# Fitting a minibinder to a pyridoxamine 5'-phosphate oxidase domain protein

Tyrosine offers a binder both a flat ring to lean on and a hydroxyl to hydrogen-bond with. Several tyrosines lie among the charged and nonpolar residues of this target, a pyridoxamine 5'-phosphate oxidase N-terminal domain-containing protein.

Target sequence: MSDPWNLFGTTRTAVLTTQKRDGRPQLSNIGYQWDPATRVALISVTDTRAKTRNLRRDPRASLYVTTSDLGAYAVGEGDAELTAVSAAPDDDVVDQLVEYYRALAGEHPDWDEYRQAMVSEGRLLVRLPLTRAYGWVPDGS

The starting minibinder, 63 residues long: QNYSEFMDVDEDGSPIVDLLAYSFWLDKNSKEMSDAEFEELIDVLRENGLDEAAGIAERWRAR

Backbone model:
């Protein structure tokens, strides 16, 4: 049995769980960047989505990562930290979104277009330090 | 073409584009797309009211 912490970052996508006003979970597919040294997931979201509004009200979140056959999974829990919303192409949040892209894909062929898209979408970053993890990760073989 | 990497629906069922995921997708796929494939993408986006994303595709095509 492998440590469930090892499954984070083996995929590009995960399921994020946030809390609605009535306490019912809200689930969505998200992309994320993973730092195994700090155990922080970095998630790009937009200001107008339910997940973002939920996190502003209640920062408790879970991150679910699985394999395509559901044969392994890990759940990480933490309290989300949100940046400001992208408001201008040259603001600090958009600089962070540039580094987010660069870390995952390298140089964008048109950074000016990318920066404008982040602002128009009202994009921001969520830092989710995971403090607890559980799951089922069978040994490979 | 599979557009599910960047297209989704919001909580009330309206179509949306994740522009960051779209940037990843265009970077990965656009060099091998024909004019007809760009026209299909642009048509789908405009039919769904996603004019900003369609304009981005037009700029990538013009490269």
């Amino acid at each position: 049995m492998s440590d469930p912490w090892n499954l984070f970052g083996t995929t590009r996508t995960a399921v994020l769980t946030t809390q609605k006003r009535d306490g019912r979970p809200q689930l969505s597919n998200i992309g994320y960047q993973w730092d195994p040294a700090t155990r922080v997931a970095l998630i790009s979201v937009t200001d107008t989505r339910a997940k973002t509004r939920n996190l502003r009200r209640d920062p408790r979140a879970s991150l679910y990562v699985t394999t395509s056959d559901l044969g392994a999974y890990a759940v990480g829990e933490g309290d989300a930290e949100l940046t400001a919303v992208s408001a201008a192409p040259d603001d600090d949040v958009v600089d962070q979104l540039v580094e987010y892209y660069r870390a995952l894909a390298g140089e964008h062929p048109d950074w000016d277009e990318y920066r404008q898209a982040m602002v128009s979408e009202g994009r921001l970053l969520v830092r989710l330090p995971l403090t607890r993890a559980y799951g089922w990760v069978p040994d490979g073989s | 073409q599979n557009y599910s990497e960047f297209m989704d629906v919001d909580e009330d069922g309206s179509p949306i584009v994740d522009l960051l995921a779209y940037s990843f997708w265009l970077d990965k796929n656009s060099k091998e797309m024909s004019d007809a494939e760009f026209e299909e993408l642009i048509d789908v986006l405009r039919e769904n009211g996603l004019d900003e994303a369609a304009g981005i595709a037009e700029r990538w095509r013009a490269r």

All structures and outcomes here were predicted by computer, and none was measured. A script chose the mutations and applied them to the best design so far, called the working design. Mutations always refer to the binder. The starting sequence could not be placed on the target with confidence.

## 1. I16T + S23R + D27H

The first design changed I16 on the binder's second strand, along with S23 and D27 on its first helix. With no reliable starting complex, their original contacts were unknown. The predicted result was a large gain in binding, and this became the working design.

The new R23 lay against target Y114 and formed a salt bridge with target E121. H27 rested on target Y101 and A105, hydrogen-bonding to the tyrosine and to the alanine's backbone. T16 only grazed target R49. The contacts pointed toward the helix mutations, although neither was tested alone.

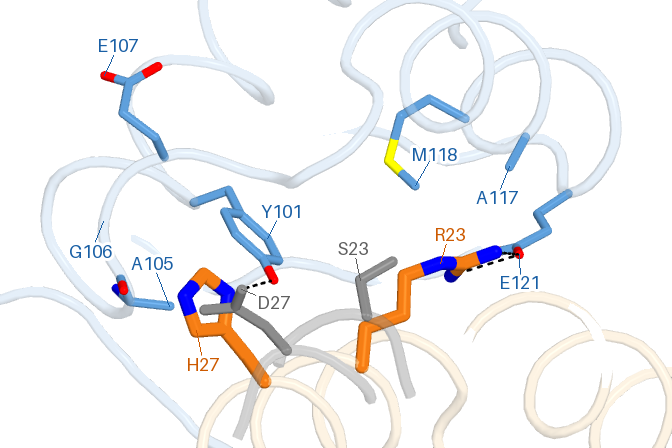
S23R and D27H near target Y101, A105 and E121, with old side chains in gray, new ones in orange and target residues in blue. Only one of the repeated predictions is pictured each time, with dashes for its possible hydrogen bonds; the text follows the consensus of the predictions, so the two can differ.

## 2. L19W

L19, on the first helix, rested against target E121. Compared with the working design, L19W likely lost on binding by a wide margin, and it was dropped.

The binder no longer had a dependable placement. Tryptophan's rigid double ring may have needed more room than the leucine had occupied.

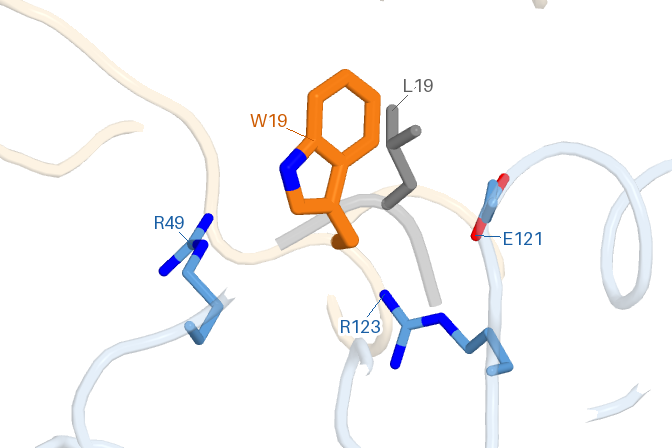
L19W with target R49, E121 and R123.

## 3. F24S

F24, further along that helix, sat against target Y100, Y101, L104 and A105. Swapping it for serine left the binder's predicted hold far looser, so phenylalanine stayed.

No convincing complex emerged. Those target residues form a largely nonpolar patch, and a small, polar serine probably could not cover it.

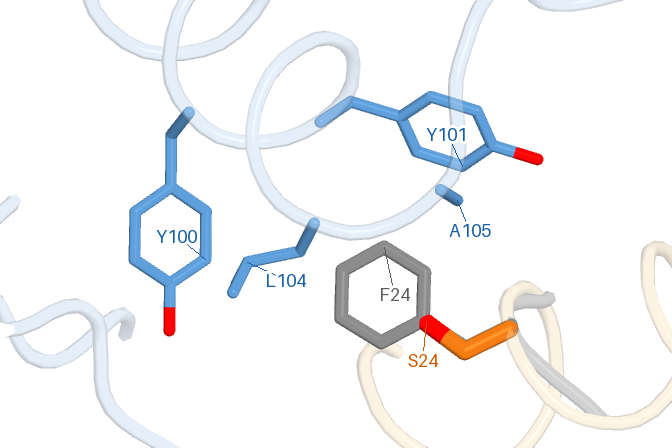
F24S laid onto the earlier design's pose, beside target Y100, Y101, L104 and A105.

## 4. D18L + L20F + R63A

Binder loop residue D18 formed a salt bridge with target R123, while L20 on the first helix touched target Y100, Y114 and R123. At the binder's end, R63 leaned on target P109 and paired with target E113. These mutations severely undermined the modelled interaction and were discarded.

The binder's position became uncertain. Removing the salt-bridging charges could have been responsible, as could crowding from the larger ring at position 20.

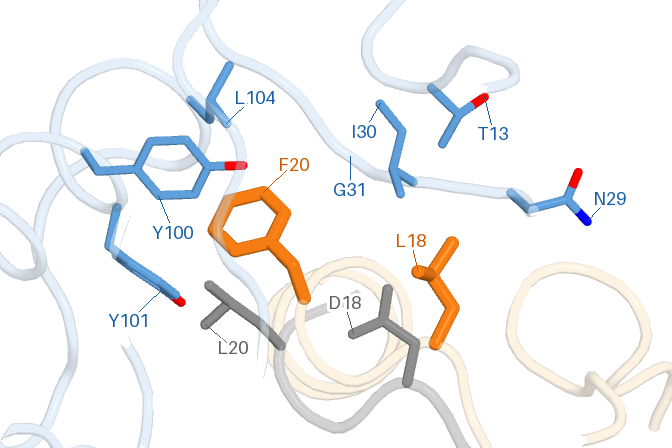
L20F and D18L with target residues including T13, N29, Y100 and Y101.

## 5. R59Q

R59, on the binder's third helix, formed a salt bridge with target E113. Glutamine here was a neutral change for predicted binding, and the working design kept arginine.

Q59 made only glancing contact with E113, while binder D8 gained a salt bridge to target R49. Either the original pairing mattered little or the new one made up for it.

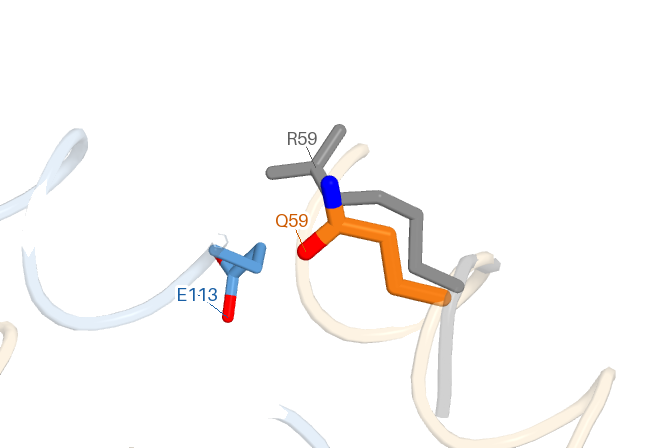
R59Q beside target E113.

## 6. D18G

This design changed only D18, the loop residue paired with target R123. The computed result was a large loss of binding, and aspartate was retained.

The variant could not be reliably positioned. Glycine removes the negative charge and also makes the backbone more flexible, so the aspartate may have served both to engage R123 and to steady the loop.

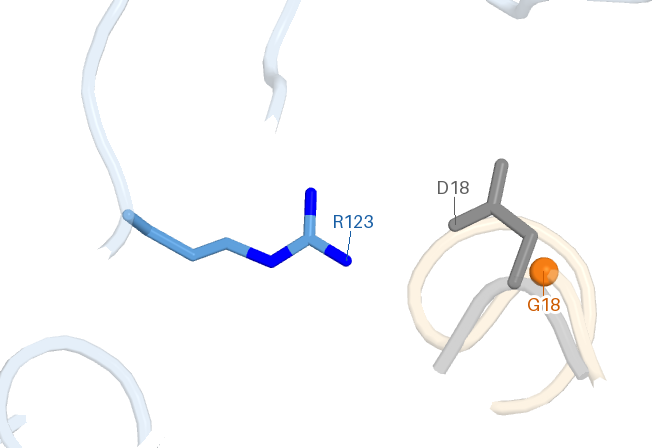
D18G beside target R123.

## 7. L20E

L20 lay against target Y100, Y114 and R123. Set against the working design, L20E likely won on binding, and it was carried forward.

Glutamate kept contact with target Y114 and added a hydrogen bond to it. A site lined by tyrosines and an arginine has plenty of polar character. Glutamate plausibly suited it because its short carbon stem could still pack while its carboxylate accepted a hydrogen bond, which leucine cannot do.

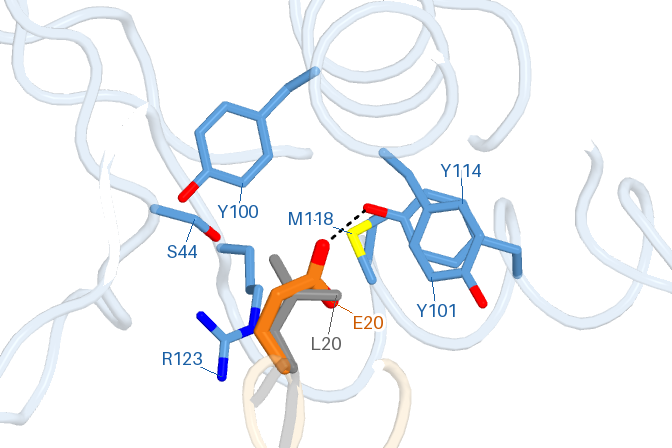
L20E among target S44, Y100, Y114 and R123.

## 8. R23P + R63E

R23 touched target Y114 and paired with E121, though it also sat near the positive charge of target R123. R63 rested on target P109 and now bridged to both D110 and E113. Together, the mutations left the expected grip much weaker, and neither was kept.

There was no trustworthy complex to inspect. Proline tends to disrupt helices, and glutamate at position 63 would have faced acidic target residues. Either could explain the loss.

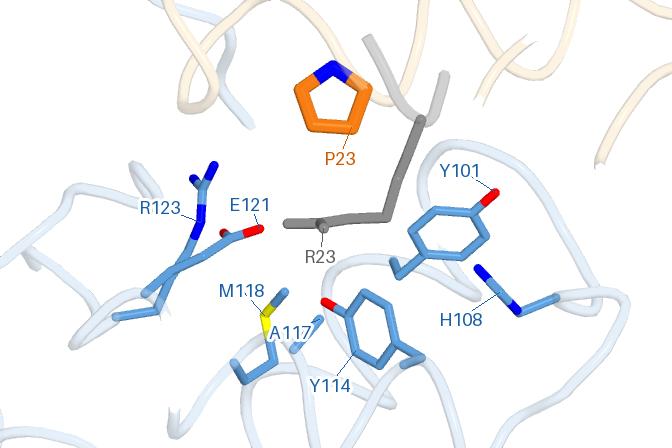
R23P with target Y114, E121 and R123.

## 9. F24I + K28R

F24 covered target Y100, Y101, L104 and A105, whereas K28, a helical turn away, had no lasting target contact. With both mutations, the predicted interaction was reinforced, and this became the working design.

I24 still met target Y101, L104 and A105. R28 hydrogen-bonded to the backbone of target L104 and lay against target R12, despite their like charges. Elsewhere, binder E20 gained contact with target S44, R59 lost its packing against target E113, and R63 lost its salt bridge to target D110. Isoleucine apparently covered enough of the nonpolar patch while arginine extended the interface, but the credit could not be divided.

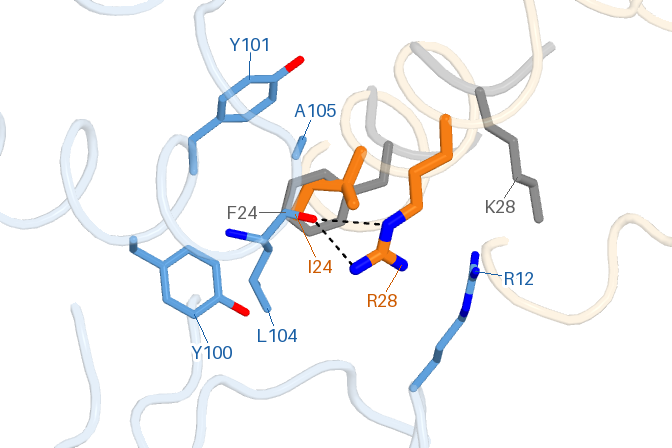
F24I and K28R with target R12, Y101, L104 and A105.

## 10. T16I

T16, on the second strand, had no persistent target contact by this stage. Restoring the original isoleucine was neutral for modelled binding, so threonine stayed.

I16 just brushed target R49, and binder R63 regained its salt bridge with target D110. Position 16 seemed peripheral, which supported the idea that the first design's gain came from its helix mutations.

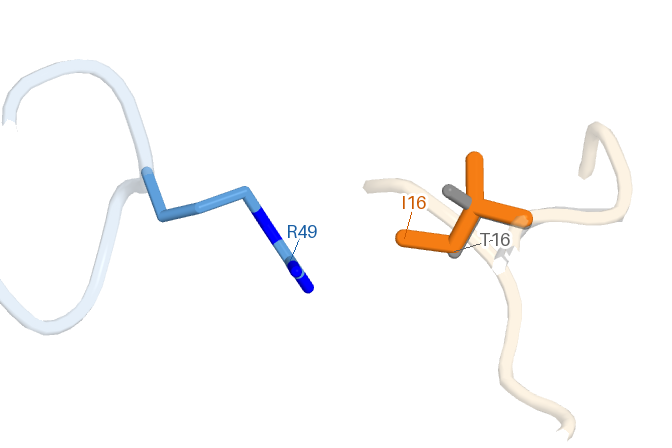
T16I beside target R49.

## 11. V17A + E40F + L50D

V17 on the second strand, E40 on the second helix and L50 in a loop all lacked stable contact with the target. Changing them together produced a loss in predicted binding, and the set was rejected.

A17 scarcely reached target R49, and F40 and D50 found no steady partner. Binder D8 and E11 gained salt bridges to target K51 and R53, respectively, so the contacts did not explain the loss. Trimming valine or replacing leucine with a charge may have disturbed the binder's own fold.

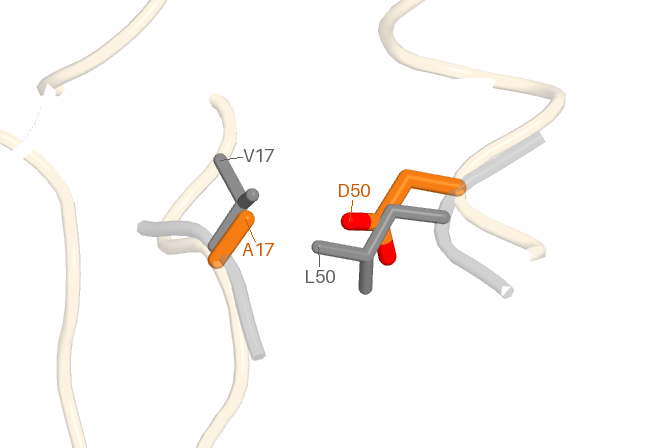
V17A and L50D, with no target residue close enough to be drawn.

## 12. E40F

Next came E40F alone, at a position with no regular target partner. It likely tied with the working design on binding and was not adopted.

Phenylalanine did not engage the target either. This suggested that the previous loss involved V17A, L50D or both.

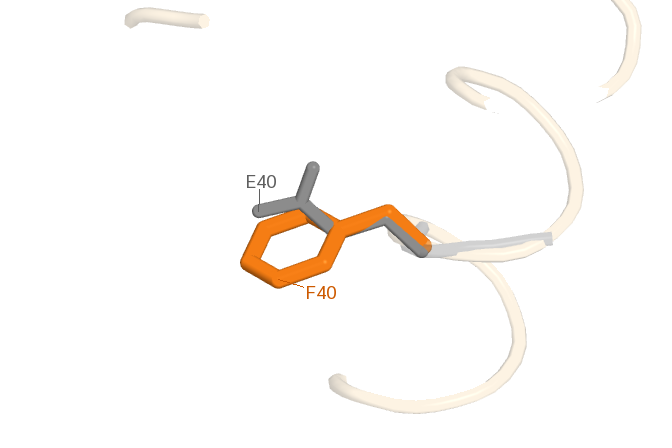
E40F, with no target residue near enough to show.

## 13. H27L + R28L + R59K

H27 hydrogen-bonded to target Y101 and the backbone of A105, and also touched G106 and E107. R28 met target R12 and the backbone of L104, while R59 paired with target E113. The mutations left the computed hold far looser and were set aside.

L27 still touched target Y101, A105 and G106, and L28 still touched R12, but the hydrogen bonds at both positions were gone. K59 preserved the salt bridge. New links from binder E11 to target R53 and from binder R23 to target Y101 did not compensate. The lost hydrogen bonds were the likeliest cause, since leucine's side chain cannot make them, though no mutation was isolated.

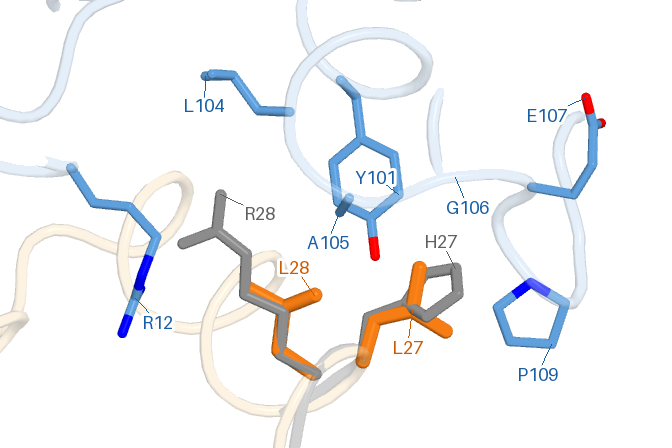
H27L and R28L with target R12, Y101, L104, A105 and G106.

## 14. E5L + R28K

E5, in a binder loop, lightly touched target R12 and T13. R28 lay along target R12 and hydrogen-bonded to the L104 backbone. This pair of mutations weakened the predicted interaction and was not kept.

K28 retained the hydrogen bond but lost the contact with R12, which L5 only skimmed. Arginines can stack their flat ends despite sharing a charge, and lysine lacks that shape. This might account for the loss, although E5L could also have contributed.

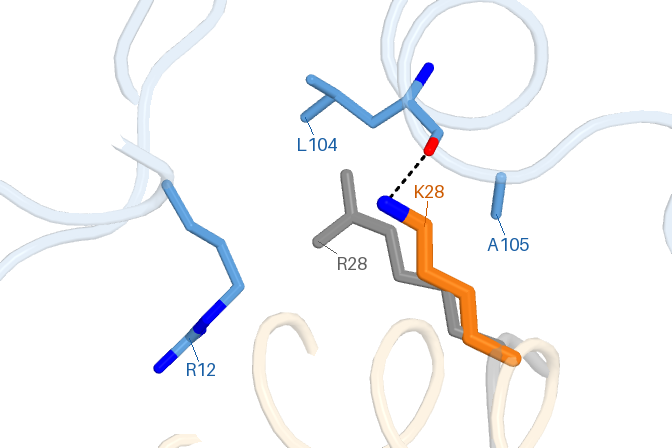
R28K with target R12, L104 and A105.

## 15. E20L + I24W

E20 contacted target S44, Y100, Y114 and R123, with a hydrogen bond to Y114. I24 sat on target Y101, L104 and A105. Introduced together, the mutations were a major setback for predicted binding, and the working design stood.

The binder had no well-defined placement. Leucine at position 20 gave up a hydrogen-bonding group, but earlier designs had docked with it. Suspicion therefore also fell on tryptophan, which may have been too bulky for a patch that accepted phenylalanine and isoleucine.

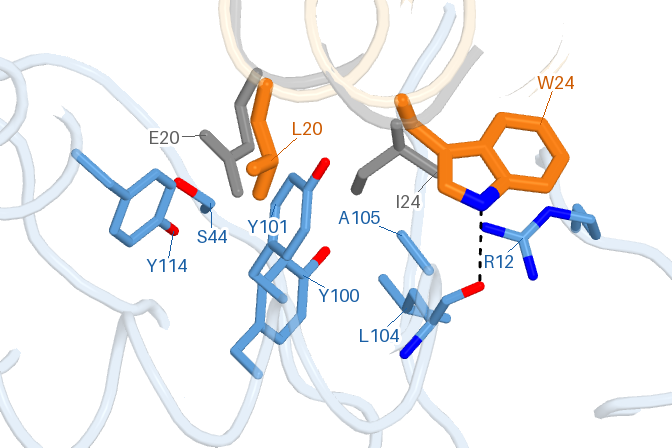
E20L and I24W among target S44, Y100, Y101, L104 and Y114.

## 16. E32S + E40F

Neither E32 on the first helix nor E40 on the second made consistent contact with the target. Mutating both gave predicted binding on a par with the working design, which was left unchanged.

The replacements also stayed clear of steady target contact, probably explaining why they mattered so little.

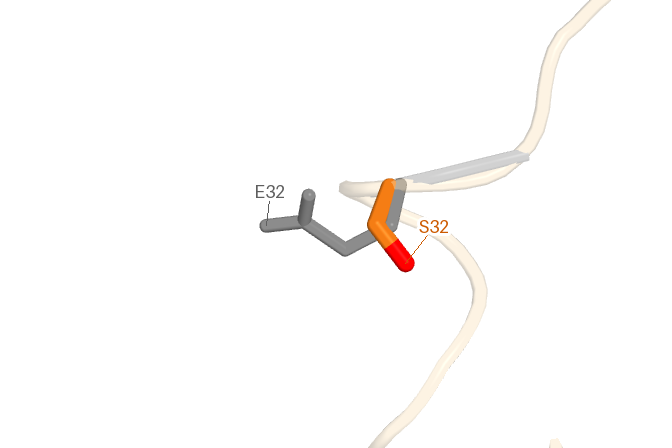
E32S, with no target residue within drawing range.

## The best design and what the target wants

The best design came from design 9 and carried I16T + L20E + S23R + F24I + D27H + K28R. Its predicted binding was far better than that of the starting sequence, and its interface was modelled with confidence.

Final sequence: QNYSEFMDVDEDGSPTVDLEAYRIWLHRNSKEMSDAEFEELIDVLRENGLDEAAGIAERWRAR

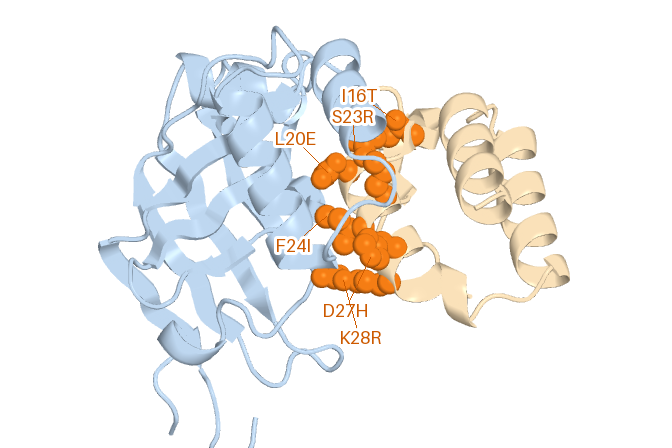
The whole final complex, with the target in pale blue, the binder in pale orange and side chains that differ from the start as orange spheres.

The predictions favored an interface carried by the binder's first helix, laid across target Y100, Y101 and Y114. On that helix, they preferred glutamate at 20 to hydrogen-bond with target Y114, and a moderately sized nonpolar residue at 24 to cover target Y101, L104 and A105. Just before these, aspartate at 18 paired with target R123 and leucine at 19 fitted against target E121.

They also favored arginine at 23 for target E121, histidine at 27 for target Y101 and the A105 backbone, and arginine at 28 for target R12 and the L104 backbone, though this evidence came from combined mutations. At the edge, binder R59 and R63 complemented target E113, with position 59 also accepting glutamine.

The predictions argued against tryptophan at 19, glycine at 18 and serine at 24. More tentatively, they discouraged tryptophan at 24, proline at 23, leucines at 27 and 28, removing the positive charge at 63, and losing nonpolar bulk at 17 and 50. Overall, they favored a compact nonpolar contact surrounded by side chains able to meet the target's hydroxyls, backbone and charges.